# Designing an antibody Fv against an immunity 8 family protein

Target, an immunity 8 family protein from Betaproteobacteria: MRAQLKEMYSLQIPEMLKDFRPEASRNFGISIRLMIGPEGADQSESFDILVCTPTWIQDRLREEGCIWGRHMLITQEYDYKLILQSLSAYISSCTGKDWDEVANKVARIAAWEFEDYRPLN

Starting Fv: VH: QVQLPESGPRLVKPSETLSLTCSVSGESIDGHFYSWTWIRQHPGKGLEWIGNIWQYFLTSYSPSLKTRLTISIDTSKNQFYLRLNSATAADTAVYYCARHNQRSHPPKDGQSGFDVWGQGTTVTVSS VL: DIVMTQSPLSLPVTPGEPASISCRSSQSLRRHPHHEMLDWYLQKPGQSPQLLIYLASHRASGVPDRFSGSGSGTYFTLKISRVEAEDVGVYYCMQNFFAPYTFGQGTKVEIK

Backbone model:
Amino acid sequence: MRAQLKEMYSLQIPEMLKDFRPEASRNFGISIRLMIGPEGADQSESFDILVCTPTWIQDRLREEGCIWGRHMLITQEYDYKLILQSLSAYISSCTGKDWDEVANKVARIAAWEFEDYRPLN
Amino acid sequence: QVQLPESGPRLVKPSETLSLTCSVSGESIDGHFYSWTWIRQHPGKGLEWIGNIWQYFLTSYSPSLKTRLTISIDTSKNQFYLRLNSATAADTAVYYCARHNQRSHPPKDGQSGFDVWGQGTTVTVSS
Amino acid sequence: DIVMTQSPLSLPVTPGEPASISCRSSQSLRRHPHHEMLDWYLQKPGQSPQLLIYLASHRASGVPDRFSGSGSGTYFTLKISRVEAEDVGVYYCMQNFFAPYTFGQGTKVEIK
Repeated sequence: MRAQLKEMYSLQIPEMLKDFRPEASRNFGISIRLMIGPEGADQSESFDILVCTPTWIQDRLREEGCIWGRHMLITQEYDYKLILQSLSAYISSCTGKDWDEVANKVARIAAWEFEDYRPLN
Repeated sequence: QVQLPESGPRLVKPSETLSLTCSVSGESIDGHFYSWTWIRQHPGKGLEWIGNIWQYFLTSYSPSLKTRLTISIDTSKNQFYLRLNSATAADTAVYYCARHNQRSHPPKDGQSGFDVWGQGTTVTVSS
Repeated sequence: DIVMTQSPLSLPVTPGEPASISCRSSQSLRRHPHHEMLDWYLQKPGQSPQLLIYLASHRASGVPDRFSGSGSGTYFTLKISRVEAEDVGVYYCMQNFFAPYTFGQGTKVEIK
């Protein structure tokens, strides 16, 4: 089983990510939602990743003191094609015997909506 | 059970800052896939989403309020805040805080959407 | 912004009768795989709003099965198979597609 990126968007941006132009291309931080499921299947689950720049991180550190560096893709500037290529390359490398194994590999770079989920049964 | 009581001054003078607190109990405010939201309702009118705060202190604001609006969070107090500068009578409303469960595929025992609401607090802006 | 339009805005009903409310969005609310990002909320008199239906068709916890949601793309319907006196209030649809999240105008359901 192999992970496949099915859809990519942001809940913060009311336009397609390919068309998005931040006010400062070298100073932005946005949450990107990755809909990822098994290759060849019509299912997906949500994985969220913060895409941000070093300047954005520095501004947040000045305000907050420290921030956890989990689930981040750090880029010099907003480049839709580079972001898509980088995410797709990692996601397609995630393989396993079942979806839980695959999803846990994707979860190394992006917050999985079922991370730490404990079903009642 | 999760509760979201709102608190703050009920009367605000024009040109002053409207400030509200939402205290979250029953869960940690710093989880993934939840955003913490302010929604208001003018007298006799419908619901208006005004903004939220998300992980990494990310915020989204209603375009009509963006220039006057700040939403912030204090994870150590498990609270989030509304600050609306330069208040006018048009800001008179009931203000709700709400938890926005933004999972696209909710777990078996969960649901998505604005699944928890505060009781609401009425704020009047007048002299 | 996504514009949400409800119809009717006022719906007088007799207890035991069915009721139907429609909601239209100015753009498709579909996300992969087949999620329709449309919620319904009920605000009973003097109360906070409460989630009724999410993902167009899923009932929230504790919501009776007389409530059902349907629709896709840009057109959605909430149905009450038999209205009860406790169902009075204002019903709102909301797009849960992206910020700014927007509500319909509301439909006031009342006993005639």

Antibody residues are marked HC (heavy chain) or LC (light chain) and numbered sequentially along each chain; unmarked residues belong to the target. The site spans a face of strands, including E7, Y9, S31, R33 and S46, together with the loops at L11–P14, D42–S44 and A111–F114 and helical residues W56, R60 and E64.

All structures and outcomes here are computed, and none has been tested experimentally. Each candidate is built on, and compared with, the parent sequence, meaning the best design so far.

## Candidate 1

HC H105N + LC A99V scores above the starting design. In CDR-H3, histidine only rests against F114, whereas asparagine keeps that contact and hydrogen-bonds to E113 and the S44 backbone. In CDR-L3, valine trades alanine's backbone hydrogen bond with L11 for packing along Q12, I13 and P14. Either could explain the gain, and both enter the parent sequence.

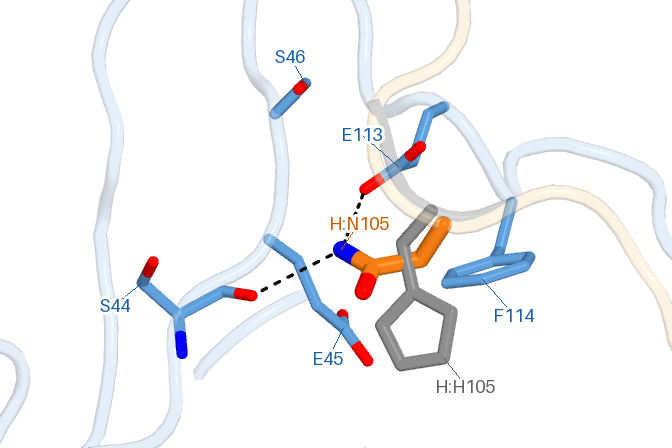
HC H105N near S44, E113 and F114, with the old side chain gray, the new one orange and target residues blue. Dashes in these pictures mark polar contacts in a single prediction; the text goes by what most predictions agree on, which may be fewer bonds.

## Candidate 2

HC W54D + HC S60Q + HC N105K + LC F98R is predicted to bind far worse. Aspartate in CDR-H2 loses tryptophan's packing on L11, and lysine exchanges asparagine's hydrogen bonds for a salt bridge with E45. HC Q60 and LC R98 bond to the backbones of Q12 and P14, respectively, apparently without compensating. The parent sequence stands.

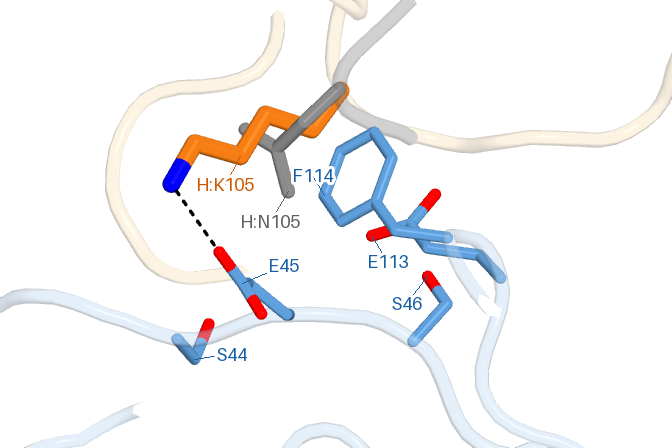
HC N105K beside S44, E45, E113 and F114.

## Candidate 3

HC F33I + HC Q55D + LC R31G + LC V99T scores far below the parent sequence. Isoleucine in CDR-H1 gives up the ring's broad contact with R33, D48 and A111–E113, while glycine in CDR-L1 removes the E7 salt bridge and Y9 packing. Threonine swaps valine's packing for hydrogen bonds to L11, and HC D55 makes no lasting contact. No single loss can be blamed.

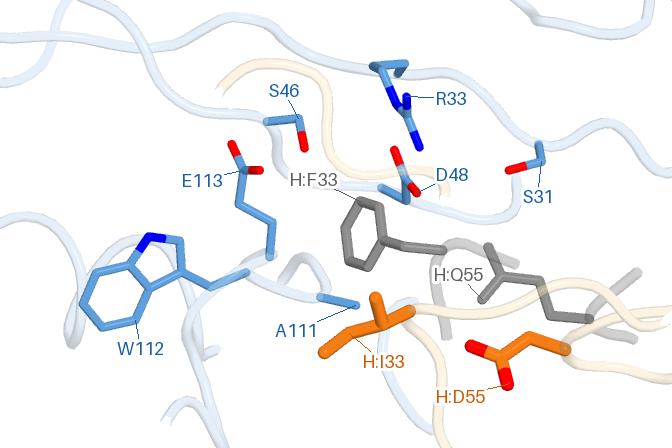
HC F33I and HC Q55D with R33, D48 and A111–E113.

## Candidate 4

HC Y56R + HC S60T + LC R31L + LC F98S is less likely to bind, by the model. Arginine pairs with E64 but abandons tyrosine's contacts with L50, M72 and the R70 backbone. Leucine still touches Y9 yet has no charge to offer E7, and neighboring LC H32 loses contacts too. Serine is small enough that it only grazes P14, and HC 60 stays peripheral.

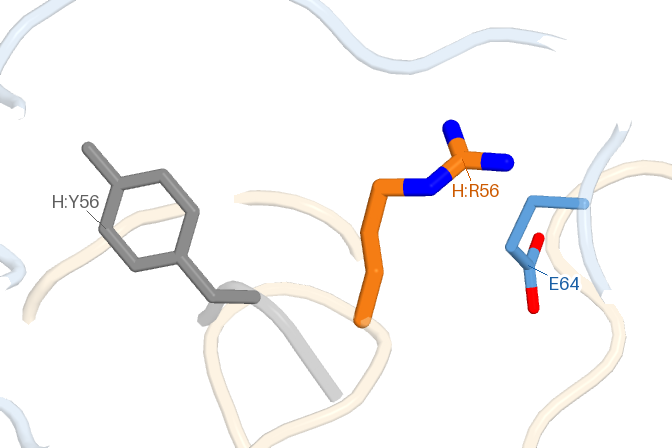
HC Y56R near E64, with the old binder laid onto the new pose.

## Candidate 5

HC S104T + LC P33S is predicted to be neutral. Threonine retains a hydroxyl and the M35 contact, with hydrogen bonding moving from R33 to S46 and E113. LC S33 adds a bond to the D42 backbone. The new bonds bring no net gain, and neither substitution is kept.

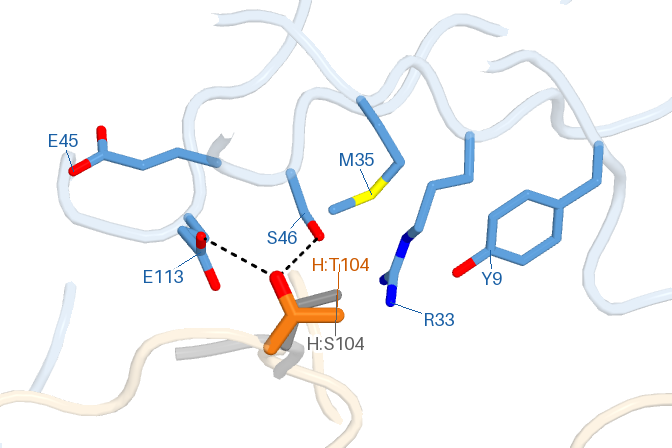
HC S104T among R33, M35, S46 and E113.

## Candidate 6

HC T59I + HC R103Y scores level with the parent sequence, which stays in place. HC 59 only brushes Q12 in either form. Tyrosine replaces arginine's hydrogen bond to the E113 backbone with packing on that residue, suggesting that HC 103 needs no positive charge.

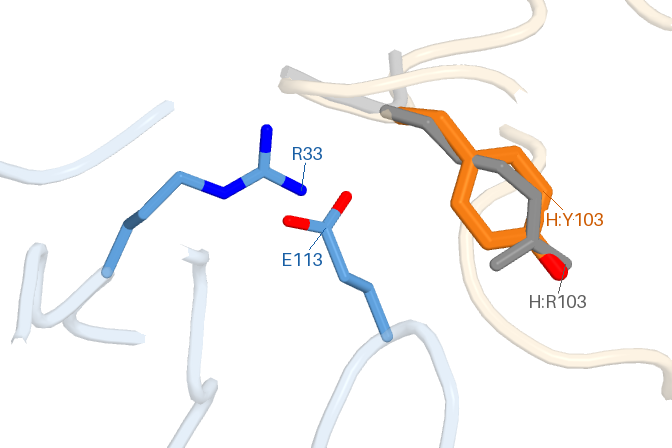
HC R103Y near R33 and E113.

## Candidate 7

HC F57G + HC S104T is predicted to bind about as well as the parent sequence and is not adopted. Glycine removes the ring that lies against E64, while HC Y56 gains a backbone hydrogen bond to R60. Threonine again finds S46. The ring's contact with the helix therefore looks dispensable.

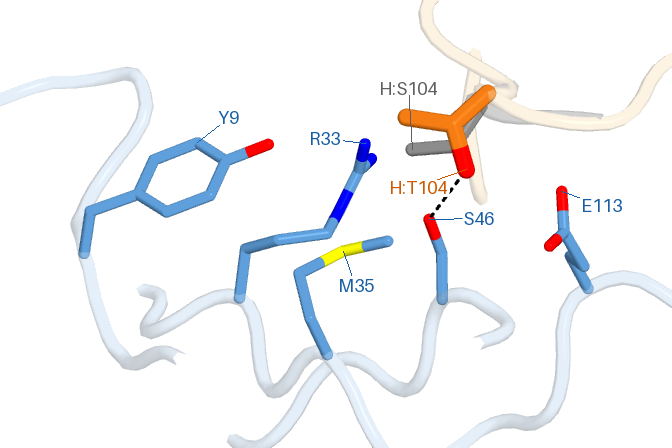
HC S104T with R33, M35, S46 and E113.

## Candidate 8

The model rates HC F57M + HC S60E + LC R31G + LC P33S less likely to bind. Methionine preserves the E64 contact and glutamate remains marginal. Glycine again loses E7 and Y9, and although LC S33 now hydrogen-bonds to E7, it seems a poor replacement for the salt bridge. CDR-H3 also loses backbone bonds to E113.

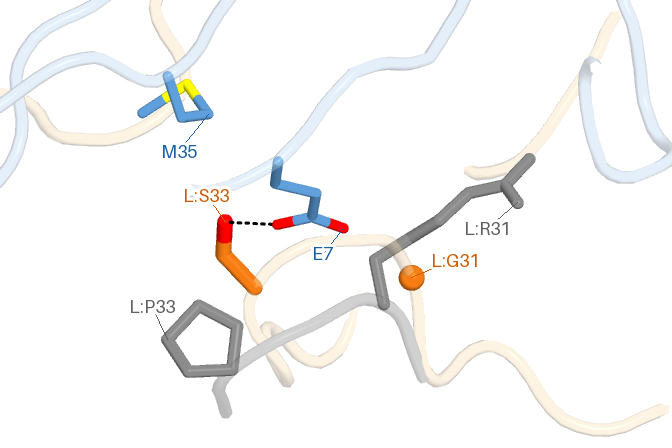
LC P33S and LC R31G near E7 and M35, with the old binder laid onto the new pose.

## Candidate 9

HC F33G + HC Y56G + LC H35A + LC V99A is predicted to be strongly deleterious. The glycines erase aromatic contacts around R33 and W112 on one side and L50 and M72 on the other. LC A35 loses a faint touch on M35, and LC A99 reverts to bonding with L11. The pose shifts and the E7 salt bridge breaks, plausibly because so much packing disappears at once.

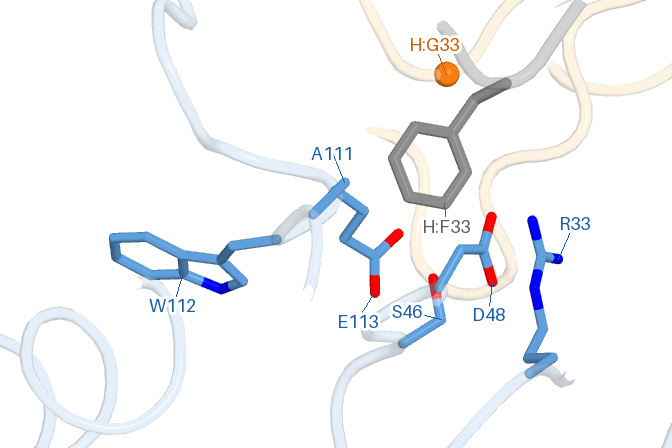
HC F33G facing R33, D48 and A111–E113.

## Candidate 10

HC F33I + HC N105R scores about the same as the parent sequence and is not carried forward. Isoleucine retains only the E113 contact. Arginine forms a salt bridge with E45 and, unlike the earlier lysine, keeps its backbone bond to E113. The HC F33 ring is thus replaceable here, though new contacts may be offsetting its loss.

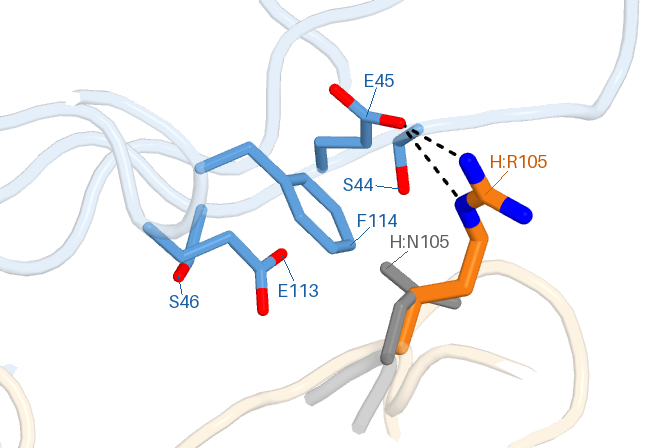
HC N105R beside S44, E45, E113 and F114.

## Candidate 11

HC Y56H + HC L58D + HC T59V + HC N105F scores far below the parent sequence, and the pose moves. Histidine holds none of tyrosine's contacts. Aspartate hydrogen-bonds to S31 but puts a charge where leucine packed, which is probably costly. Valine gains a backbone bond to Q12, while phenylalanine bonds only to the S44 backbone, losing E113 and F114.

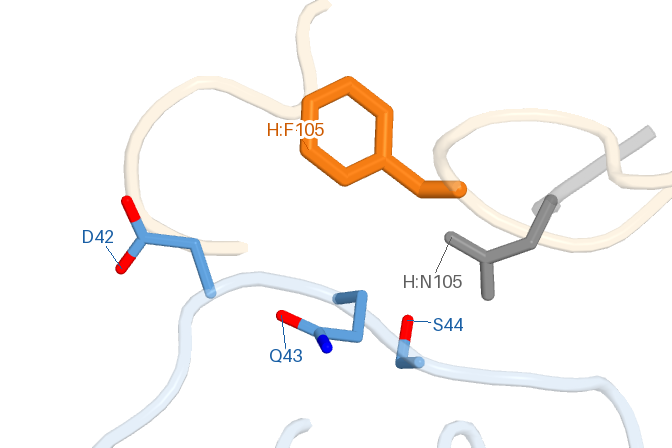
HC N105F near D42, Q43 and S44, with the old binder laid onto the new pose.

## Candidate 12

LC R31K + LC H35N is predicted to bind worse. Lysine keeps the charge and the Y9 packing but not the E7 salt bridge, suggesting that arginine's reach and forked tip matter. Asparagine loses only a glancing contact with M35, though CDR-H3 also sheds hydrogen bonds to E113.

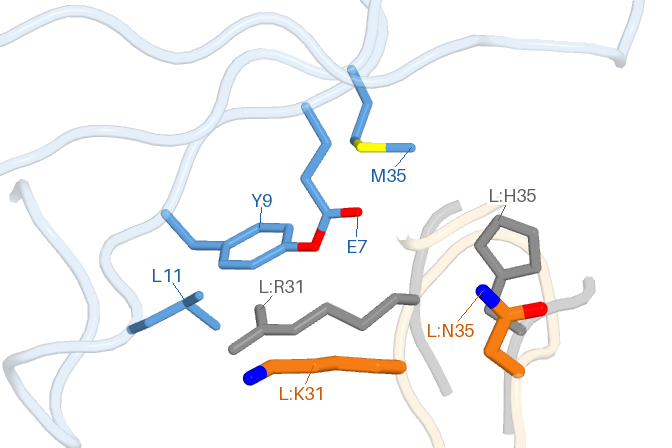
LC R31K and LC H35N with E7, Y9, L11 and M35.

## Candidate 13

HC P107G + LC R31T is predicted to be deleterious. Threonine is short and uncharged, and hardly reaches E7 or Y9. Glycine removes proline's packing on Y117 and may loosen CDR-H3. The result again points toward LC R31 without isolating it.

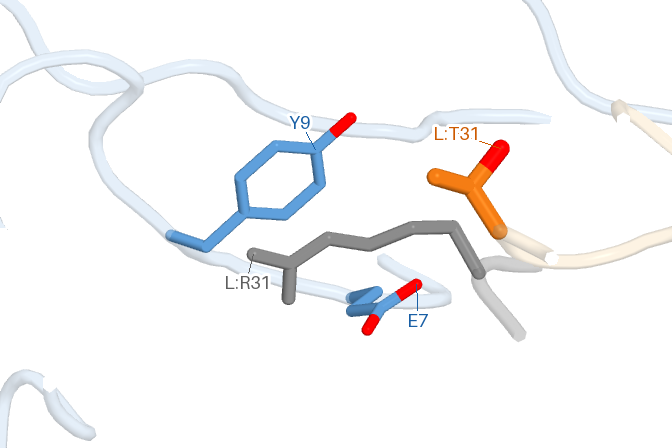
LC R31T opposite E7 and Y9.

## Candidate 14

HC W54N + HC S104T + LC F98R + LC Y101F is predicted to bind better. Asparagine gives up tryptophan's packing on L11 and Q12 but hydrogen-bonds to S31, which aspartate did not do in candidate 2. LC F101 now packs on L11, which tyrosine only skimmed, perhaps making up for the missing tryptophan. Threonine bonds to S46, and arginine keeps the P14 contact. The credit cannot be divided, and all four enter the parent sequence.

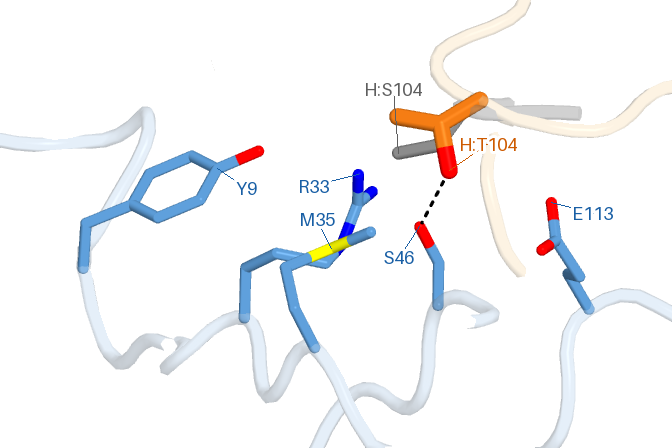
HC S104T surrounded by Y9, R33, M35, S46 and E113.

## Candidate 15

HC G110V + LC H34N is predicted to be neutral relative to the new parent sequence and is not kept. HC 110 has no stable target contact in either form. LC 34 and LC H32 both lose hydrogen bonds to D42, so those bonds appear to contribute little.

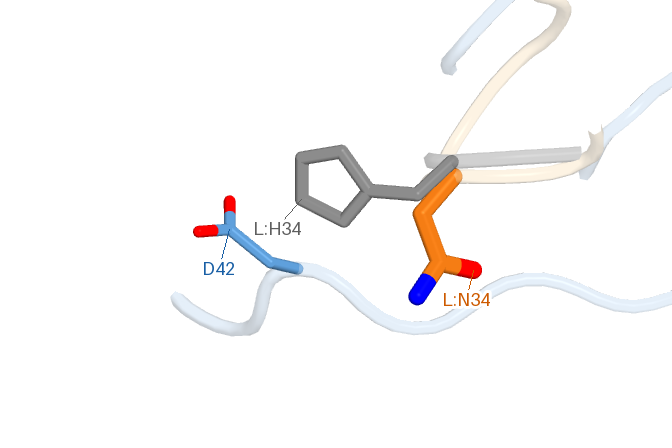
LC H34N near D42.

## Candidate 16

HC L58N + LC V99F is much less likely to bind, by the model. Leucine fits against Q12, G29, I30, S31 and W56; asparagine hydrogen-bonds to G29 and S31 but loses I30 and W56. Phenylalanine touches Q12 instead of I13 and P14, possibly too bulky for valine's place. Lost hydrophobic fit at either position could account for the drop.

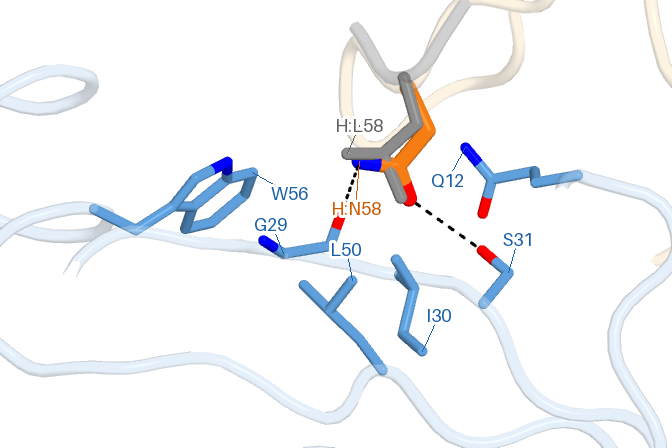
HC L58N among Q12, G29, I30, S31 and W56.

## Candidate 17

HC R103Y + HC G110R + LC P33V + LC R98P scores below the parent sequence. Tyrosine still packs on E113 without arginine's hydrogen bond, and HC R110 reaches Y117. Valine loses proline's packing on D42 and Q43, LC P98 nearly leaves P14, and LC F101 loses L11. Since HC R103Y was tolerated earlier, the light-chain losses are the likelier cause.

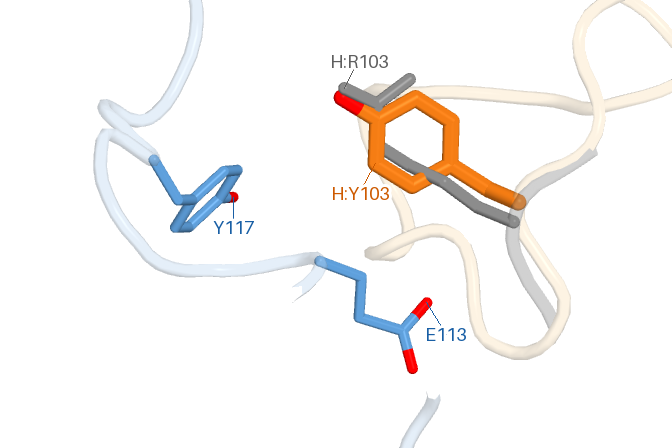
HC R103Y with E113 and Y117.

## The resulting design

Candidate 14 is the best overall. It scores above the start, has a confidently predicted interface, and carries HC W54N + HC S104T + HC H105N + LC F98R + LC A99V + LC Y101F.

Final Fv: VH: QVQLPESGPRLVKPSETLSLTCSVSGESIDGHFYSWTWIRQHPGKGLEWIGNINQYFLTSYSPSLKTRLTISIDTSKNQFYLRLNSATAADTAVYYCARHNQRTNPPKDGQSGFDVWGQGTTVTVSS VL: DIVMTQSPLSLPVTPGEPASISCRSSQSLRRHPHHEMLDWYLQKPGQSPQLLIYLASHRASGVPDRFSGSGSGTYFTLKISRVEAEDVGVYYCMQNFRVPFTFGQGTKVEIK

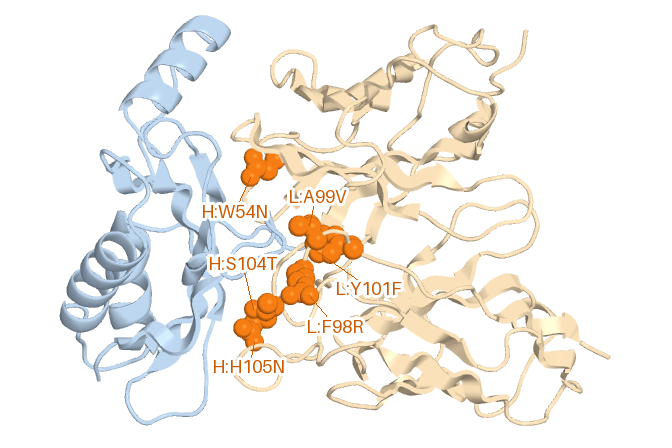
The final complex, with the target pale blue, the binder pale orange and side chains that differ from the start as orange spheres.

## What the predictions favor

Because substitutions come in groups, these preferences are inferences. The most consistent is arginine at LC 31, pairing with E7 and lying on Y9: every candidate replacing it scores lower, even with lysine.

The predictions also favor leucine at HC 58 against G29–S31 and W56, tyrosine at HC 56 on L50, and compact valine at LC 99 on I13 and P14. The best design pairs phenylalanine at LC 101, covering L11, with uncharged asparagine at HC 54, bonding to S31. In CDR-H3, serine or threonine at HC 104 and asparagine at HC 105 suit the polar groups of S44, S46 and E113. HC F33 makes broad contact, although isoleucine there and arginine at HC 105 are tolerated together.

HC 57, HC 59, HC 103 and LC 34 look more permissive. The changes to avoid are polar residues at HC 58, loss of the E7 salt bridge, and removal of several packing side chains at once in exchange for scattered hydrogen bonds.